Nanobody variants against DndE

The nanobody in this series covers a mostly helical face of the DNA sulfur modification protein DndE. The helices present tryptophan, tyrosine, methionine and leucine side chains, with charged and polar residues among them and in the adjoining loops. All the structures and binding outcomes here come from computation, and none has been measured.

Target sequence: MSIETVRISEKAKRQLIAVKQRTGIEHWNVLCRWAFCLSLADDTLPSEATIPLDSNVEMTWRTFGGEHHEMYLALLKHRTYVEKKGTTQDSLGTQFKLHLHRGIGMLATSKDLIE

Starting nanobody: EVQLVESGGGVVQPGGSLRLSCAASGFTLSKNIMYWYRQAAGIERELIASIFSDGRTYYVDSVKGRFTISRDNSENTMYLQMNSLRAEDTGLYYCAKPNPRVPRPGGQYHFSALVWGQGTLVTVSS

Predicted structure:
């Protein structure tokens, strides 16, 4: 099971633009990896929500994960399994979307992300 | 500085046991999701087990029932007890956690979504 493409909402895009300005990070894939891992570091379930994938920000899974794209897929599969959401293609896609967008929100509202 | 240091690897016969340690510094281990990965030669790293901040543990099928995660919060250390070891368990074992660090422009030397240790080698051979 794998994910083909990564897309974000227009709201998430605006949030990442603000993060880019605050941090100087230019690449969408770097920000999205970071956002995804922030959400995974939170052991609560992301809220069930309808997230419109309506921005022009789109990348392949391989672009999202880079050299280690299979590692990110393994993290997603593990987390989806642990949260008892199943590991079908649909379940993985839904959980990735929820975690990614929660993570983007966390980046947008965080005052101190360096540990 | 956030650091993870694995130890406890070694050579063991099939059916034997080892306990790996993951000593953490720069953060509170018990407040983070922690992972164990392993890597056999010529294969990409495989997630094998995790422990959540609330103590829930999860294992892939190939190690379930043989491996047990535990932690000692006073030592800021996570453990992997590996029993009934098989030749297929041979590899480098890594602990990892999600990386919340913000890379700066021009200062992004080691950006990764996970913080990794250096690994500890486990060899299971007769």
């Amino acid at each position: 099971m794998s994910i083909e493409t990564v897309r974000i909402s227009e709201k998430a895009k605006r949030q990442l633009i603000a993060v880019k300005q605050r941090t100087g990070i230019e690449h969408w894939n770097v920000l999205c990896r970071w956002a995804f891992c922030l959400s995974l570091a939170d052991d609560t379930l992301p809220s069930e929500a309808t997230i419109p994938l309506d921005s022009n920000v789109e990348m392949t899974w391989r672009t999202f994960g880079g050299e280690h794209h299979e590692m990110y897929l393994a993290l997603l599969k593990h987390r989806t399994y642990v949260e008892k959401k199943g590991t079908t293609q649909d379940s993985l896609g839904t959980q990735f979307k929820l975690h990614l967008h929660r993570g983007i929100g966390m980046l947008a509202t965080s005052k101190d992300l360096i540990e | 500085e956030v650091q993870l240091v694995e130890s406890g690897g070694g050579v063991v016969q099939p059916g034997g046991s080892l306990r790996l340690s993951c000593a953490a510094s720069g953060f509170t281990l018990s407040k983070n999701i922690m992972y164990w990965y392993r890597q056999a030669a010529g294969i990409e790293r495989e997630l094998i087990a995790s422990i959540f901040s609330d103590g829930r543990t999860y294992y892939v099928d190939s190690v379930k029932g043989r491996f047990t995660i535990s932690r000692d919060n006073s030592e800021n250390t996570m453990y992997l007890q590996m029993n009934s070891l098989r030749a297929e368990d041979t590899g480098l074992y890594y602990c990892a956690k999600p990386n919340p660090r913000v890379p700066r422009p021009g200062g992004q030397y080691h950006f990764s979504a996970l913080v990794w240790g250096q690994g500890t080698l486990v060899t299971v051979s007769s």

Residues are numbered sequentially along each chain, without an antibody numbering scheme. Each variant is made from and compared with the parent, the best design up to that point.

1. P100I changes a proline in CDR3, the binder's third binding loop, whose backbone hydrogen bonds to target Trp34. The prediction is that it strengthens binding, so this variant becomes the parent. Ile100 keeps the hydrogen bond and adds contact with target Leu38. Binder Phe111 also reaches target Arg33 and Cys37, while binder Tyr37 and Ala113 lose target Met71 and Cys37, respectively. A branched hydrocarbon side chain may cover the leucine better than proline's compact ring can.

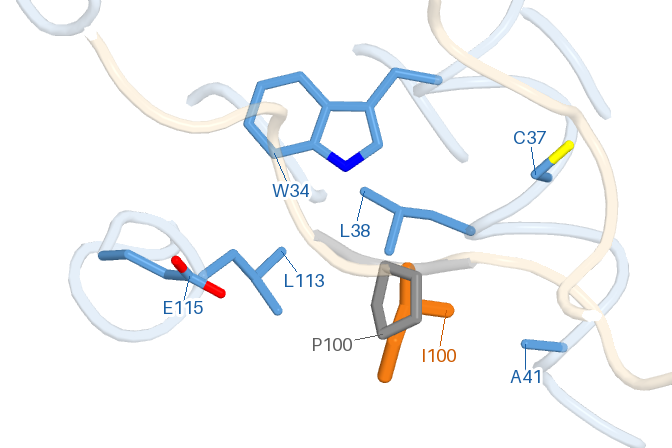
P100I, with the old side chain in gray, the new one in orange and target residues, including Trp34, Cys37 and Leu38, in blue. The close-ups each come from a single predicted structure, whose polar contacts are dashed; some don't hold up in repeat predictions, and the text doesn't count them.

2. I100V and F111V shrink two CDR3 side chains: Ile100 lies against target Leu38, and Phe111 against target Arg33, Trp34 and Cys37. This variant is modelled as a better binder than the parent, and both mutations carry forward. Val100 keeps the isoleucine's contacts, Val111 only grazes target Arg33, His68 and Tyr72, and binder Tyr35 picks up target His78. Valine seems sufficient at position 100, and the ring at 111 may have been an awkward fit, though this pair alone cannot divide the credit.

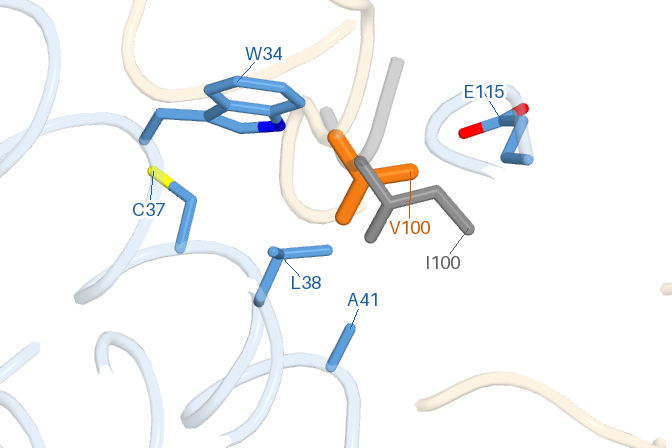
I100V beside target Trp34, Cys37, Leu38 and Ala41.

3. K97R and L114D alter opposite ends of CDR3. Lys97 has no lasting target contact, while Leu114 rests on target Met71 and Leu75. Following these mutations, the target is expected to be bound far more weakly, and the parent stays. The variant cannot be placed reliably on the target, so its contacts are unknown. A likely cause is the aspartate, since burying a charge against methionine and leucine is costly, but K97R may contribute.

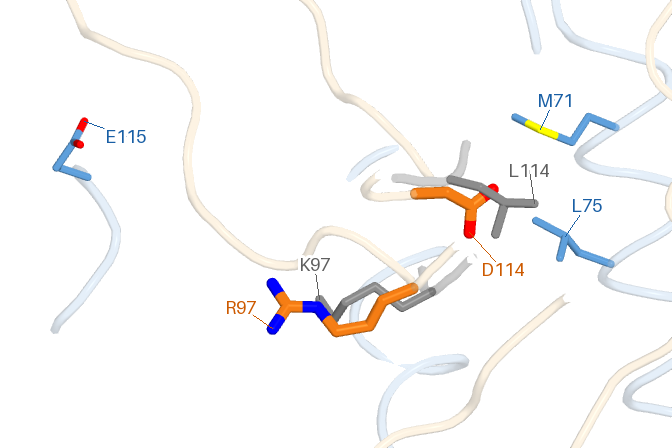
L114D and K97R with target Met71, Leu75 and Glu115.

4. D54A and R101L each remove a charge. Asp54 in CDR2 makes a backbone hydrogen bond to target Asp43, placing two negative charges close together, and Arg101 in CDR3 brushes target Trp34 and Glu115. The pair is predicted to impair binding greatly and is dropped. Ala54 keeps the backbone bond, and Leu101 brushes only Trp34. Binder Arg56 loses its hydrogen bond to the target Asp43 backbone, and binder Tyr35 loses target His78. Those losses, or weaker attraction to Glu115, may outweigh any relief from repulsion.

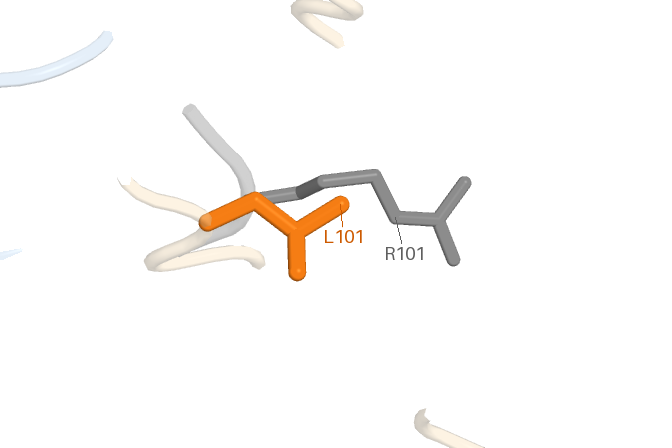
R101L, with no target residue near enough to draw.

5. V111F returns phenylalanine to a position where valine lightly touches target Arg33, His68 and Tyr72. Computed binding after this mutation is weaker, so Val111 stays. The ring settles against target Arg33 and Trp34, but binder Tyr109 comes off target Val30. This single change shows that valine is preferred here, perhaps because the larger ring makes its contacts at the expense of the surrounding loop.

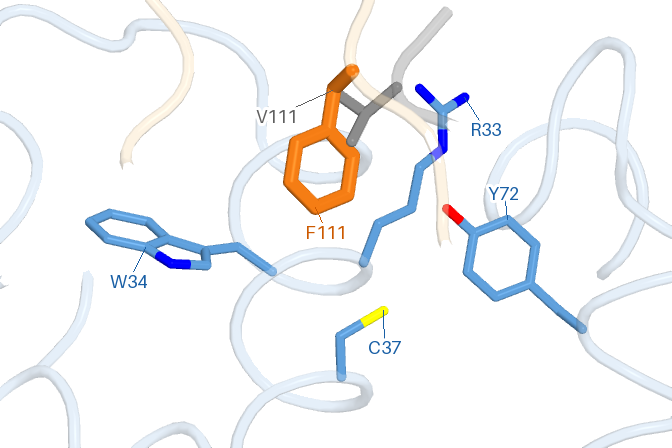
V111F among target Arg33, Trp34, Cys37 and Tyr72.

6. K97S and Y109H replace CDR3's Lys97, which has no regular partner on the target, and Tyr109, which leans on target Val30. The expectation is that they weaken binding, and neither is kept. Neither new residue holds a target contact, and the binder shifts. Its Ala113 gains target Cys37, but its Val100 loses the hydrogen bond to target Trp34 and its Pro103 leaves target Val30. Either original residue could be helping to position the loop.

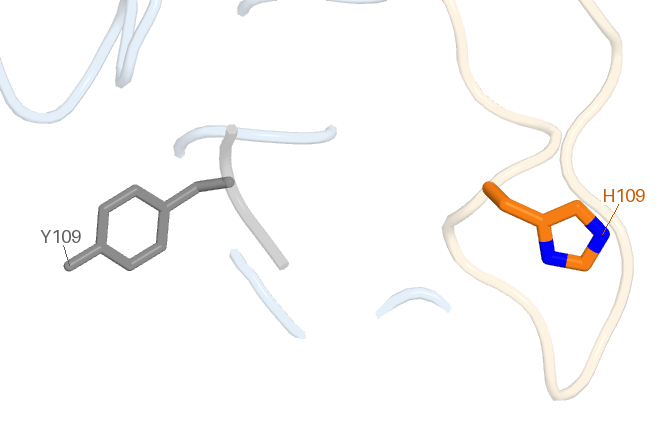
Y109H, with the old binder overlaid on the new pose and no target residue close enough to show.

7. F52Y adds a hydroxyl to a CDR2 ring that sits against target Asp43, Arg79 and Val82. The variant is a worse predicted binder than the parent and is set aside. Tyr52 touches the same residues, but the binder moves, losing its hydrogen bonds from Arg56 to target Asp43 and from Val100 to target Trp34. New contacts elsewhere with target Thr23, Val30 and Asp43 do not compensate. Making room for the hydroxyl may be what displaces the binder.

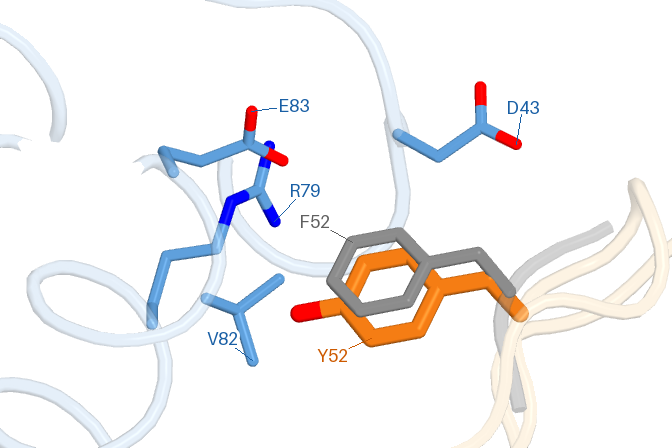
F52Y with target Asp43, Arg79, Val82 and Glu83.

8. H110Q and V111F change neighbors in CDR3. His110 skims target Arg33, and Val111 skims target Arg33, His68 and Tyr72. With both in place, the target is predicted to be bound less well, so the parent is retained. Gln110 just reaches target Glu67, and Phe111 just reaches target Tyr72. The backbone bond to target Trp34 passes from binder Val100 to Arg101, and binder Tyr109 again loses target Val30. V111F could explain the decline by itself, leaving the effect of H110Q unclear.

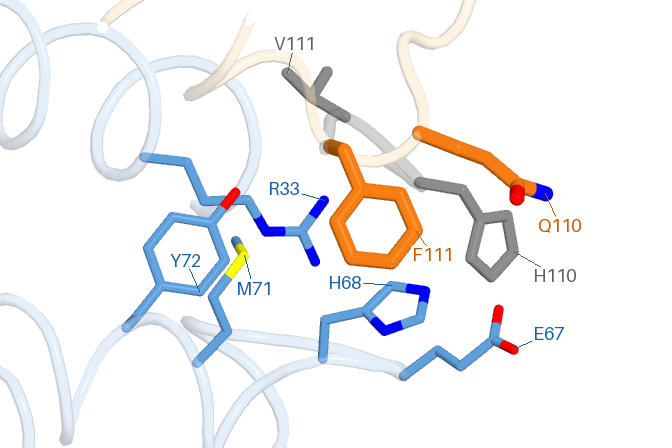
V111F and H110Q near target Arg33, Glu67, His68, Met71 and Tyr72.

9. Y35D and F52G replace two aromatic residues. Tyr35 in CDR1 contacts target Leu75 and His78, and Phe52 contacts target Asp43, Arg79 and Val82. The mutations are expected to impair binding severely and are discarded. No dependable model of the complex emerges. Both rings cover the same target helix, so exchanging them for a charge and a bare backbone plausibly removes much of the support on that side.

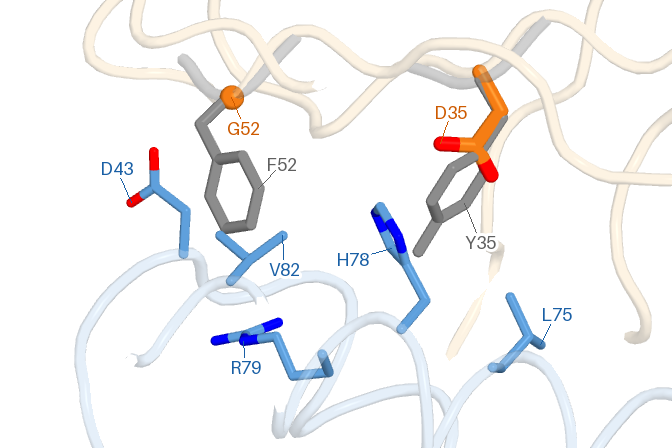
Y35D and F52G, laid onto the parent's pose, with target Asp43, Leu75, His78, Arg79 and Val82.

10. G107L and S112T enlarge two CDR3 residues. Gly107 makes no consistent contact, and Ser112 grazes target His68 and Tyr72. Modelled binding afterward is about the same, and the parent stays. Leu107 finds no partner, while Thr112 fits against target His68 and Met71. Binder Asn99 and Arg101 take over backbone bonding to target Trp34 from Val100, but binder Arg56 loses its bond to target Asp43. The gains and losses may simply cancel.

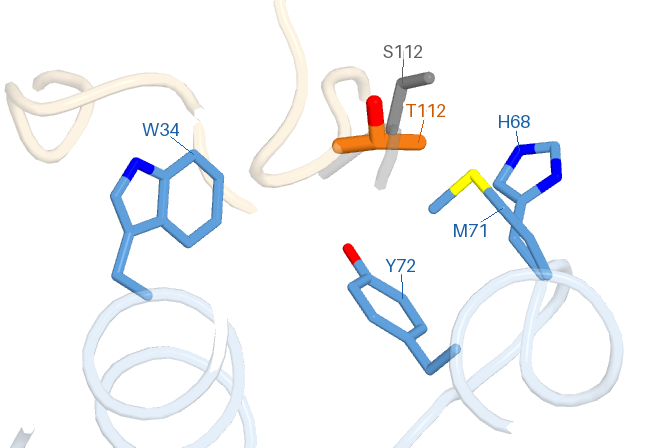
S112T beside target Trp34, His68, Met71 and Tyr72.

11. Y58A trims a CDR2 tyrosine that spans target His78, Tyr81 and Val82. The prediction is that it weakens binding, so Tyr58 remains. Ala58 reaches only Val82. Binder Leu47 gains target Leu75, but binder Tyr35 loses target His78 and the bond from binder Val100 to target Trp34 disappears. A methyl group is probably too small to cover this stretch of helix.

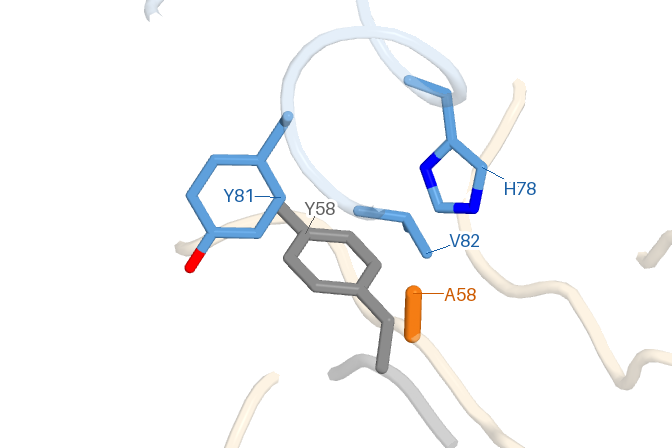
Y58A with target His78, Tyr81 and Val82.

12. P98E and Y109L change CDR3 residues that rest on target Ala41 and Val30, respectively. This variant is computed to be a far worse binder than the parent and goes no further. Its position on the target is too uncertain to assign contacts. Glutamate would put a charge beside a small nonpolar residue and remove proline's restraint on the backbone, although losing the tyrosine could matter too.

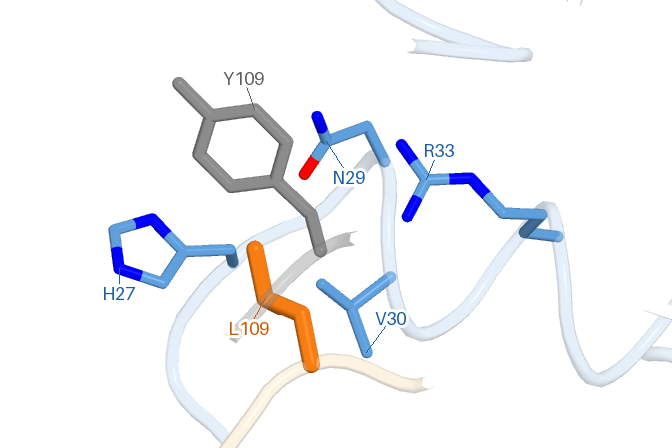
Y109L, laid onto the parent's pose, with target His27, Asn29, Val30 and Arg33.

13. F52L and R56Y both lie in CDR2, where Phe52 meets target Asp43, Arg79 and Val82, and Arg56 hydrogen bonds to the backbone of that same aspartate. Following these mutations, the target is expected to be bound much less well, and both are dropped. The modelling gives no trustworthy binding orientation. Leucine lacks the ring's flat face and tyrosine lacks arginine's positive charge, so either could loosen the fit around target Asp43.

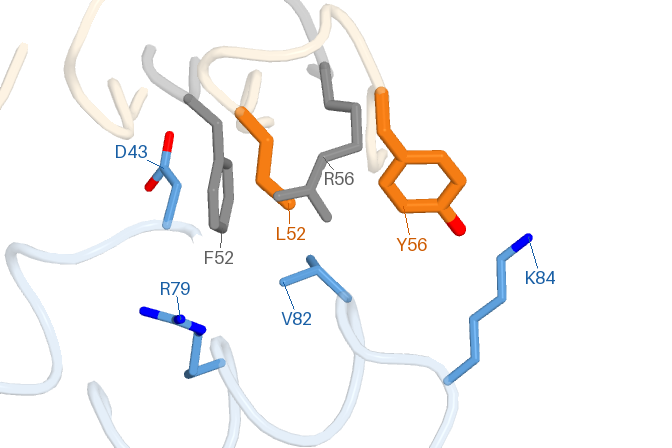
F52L and R56Y with target Asp43, Arg79, Val82 and Lys84.

14. A113P replaces a CDR3 alanine that touches target Tyr72. It is predicted to improve binding greatly, and the variant becomes the parent. Pro113 nestles among target His68, Met71, Tyr72 and Leu75. Binder Ser112 also closes on target His68, though binder Tyr35 loses target His78. The proline ring likely fills this largely hydrophobic patch better than a methyl group, and its rigidity may help hold the loop in shape.

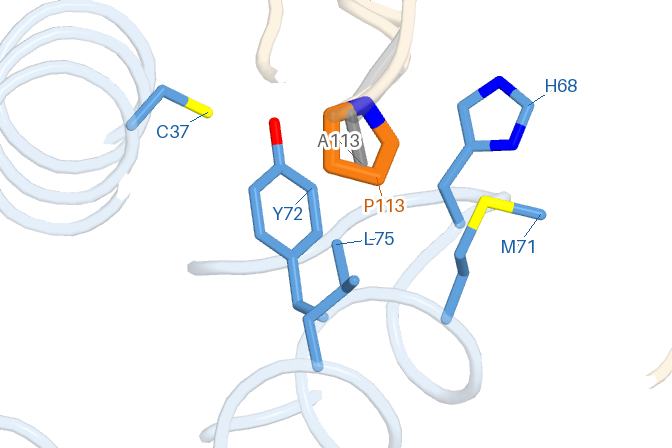
A113P among target Cys37, His68, Met71, Tyr72 and Leu75.

15. S53R and P113A change CDR2's Ser53, which hydrogen bonds to target Asp43 through both backbone and side chain, and Pro113, which contacts target His68, Met71, Tyr72 and Leu75. Predicted binding afterward is far weaker, so the parent stands. Arg53 forms salt bridges with target Asp42 and Asp43, but the binder shifts, leaving Ala113 against target Arg33, Cys37 and Tyr72. Binder Arg56 and Ser112 lose target Asp43 and His68, respectively. Removing the proline probably explains much of the drop, and S53R is not tested alone.

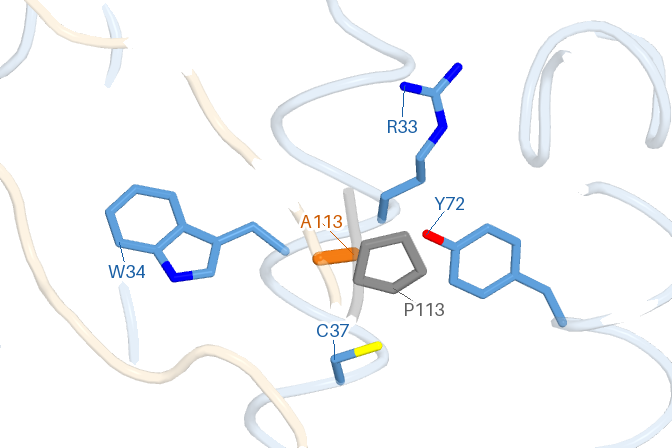
P113A, with the old binder overlaid on the new pose, near target Arg33, Trp34, Cys37 and Tyr72.

16. N32K and V102W replace CDR1's Asn32, which has no persistent contact, and CDR3's Val102, which lies on target Trp34. The expectation is that binding is essentially unchanged, and neither carries forward. Lys32 makes a salt bridge with target Glu115, and Trp102 touches target Thr23 as well as Trp34, while binder Ser112 loses target His68. Surface salt bridges often add little because water competes for both charges, which may be the case here.

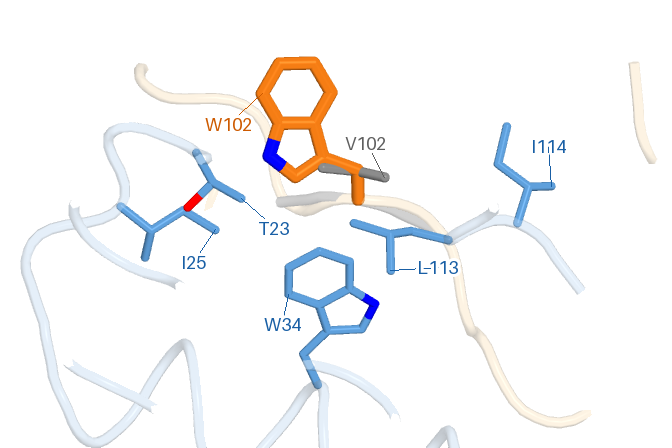
V102W with target Thr23, Ile25, Trp34, Leu113 and Ile114.

17. P103V and P105S replace two CDR3 prolines. Pro103 sits against target Ile25, Val30 and Trp34, and Pro105 against target Gly24. The variant is modelled as a better binder than the parent, and both mutations are kept. Neither new residue stays in contact with the target. Instead, binder Val102 and Tyr109 reach target Ile25, binder Val111 meets target Trp34, and binder Asp54 is no longer close to the like charge of target Asp43. A less constrained loop may let its other residues settle better, though neither mutation can be credited separately.

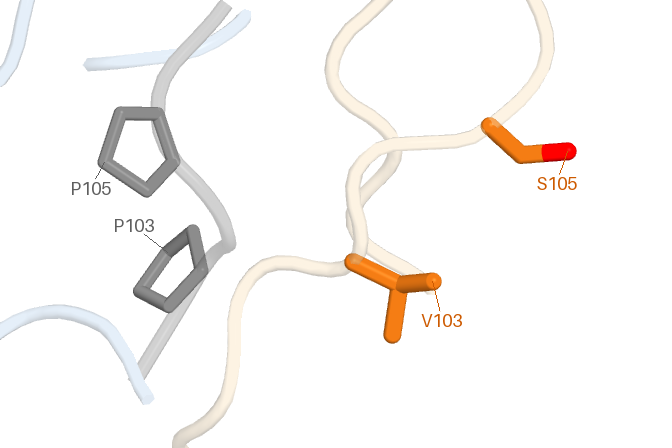
P103V and P105S, with the old binder overlaid on the new pose and no target residue within drawing range.

The best design overall is variant 17. It carries P100V, P103V, P105S, F111V and A113P relative to the starting nanobody, and is predicted to bind far better than that design.

Final nanobody: EVQLVESGGGVVQPGGSLRLSCAASGFTLSKNIMYWYRQAAGIERELIASIFSDGRTYYVDSVKGRFTISRDNSENTMYLQMNSLRAEDTGLYYCAKPNVRVVRSGGQYHVSPLVWGQGTLVTVSS

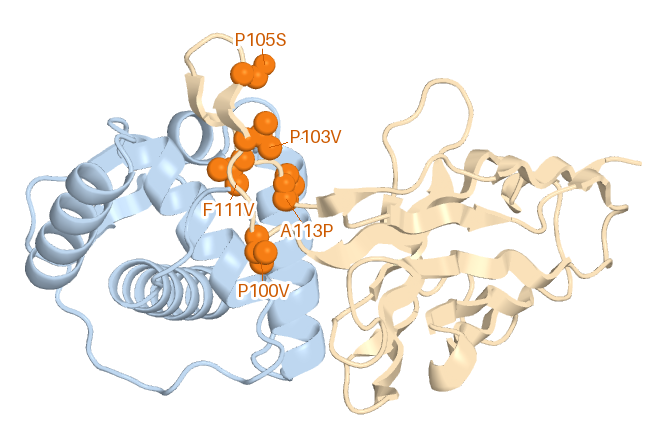
The whole final complex, with the target in pale blue, the binder in pale orange and side chains that differ from the start as orange spheres.

On this face of DndE, the predictions favor compact hydrophobic side chains in CDR3. The clearest case is binder Pro113 against target His68, Met71, Tyr72 and Leu75, with binder Leu114 sharing the methionine and leucine. Near target Trp34 and Leu38, they favor valine or isoleucine at binder position 100 and valine over phenylalanine at 111. Binder positions 103 and 105 need no direct contact, and the design fares better with both prolines replaced.

Along the target helix from Leu75 to Val82, the predictions favor aromatic cover: phenylalanine over tyrosine at binder position 52, and tyrosine over alanine at 58. Hydrogen bonds from binder Ser50 to target His78 and from binder Ser53 to target Asp43 accompany those rings. Binder Tyr35, Arg56, Pro98 and Tyr109 also look worth keeping, although that evidence comes only from paired mutations.

With the same caveat, the predictions argue against acidic residues at binder positions 35, 98 and 114, which face largely nonpolar surface, and against replacing binder Asp54 and Arg101 together with nonpolar residues. The variants that add salt bridges bring no predicted gain, and the modelled improvements appear to come from a closer fit of CDR3 to the target.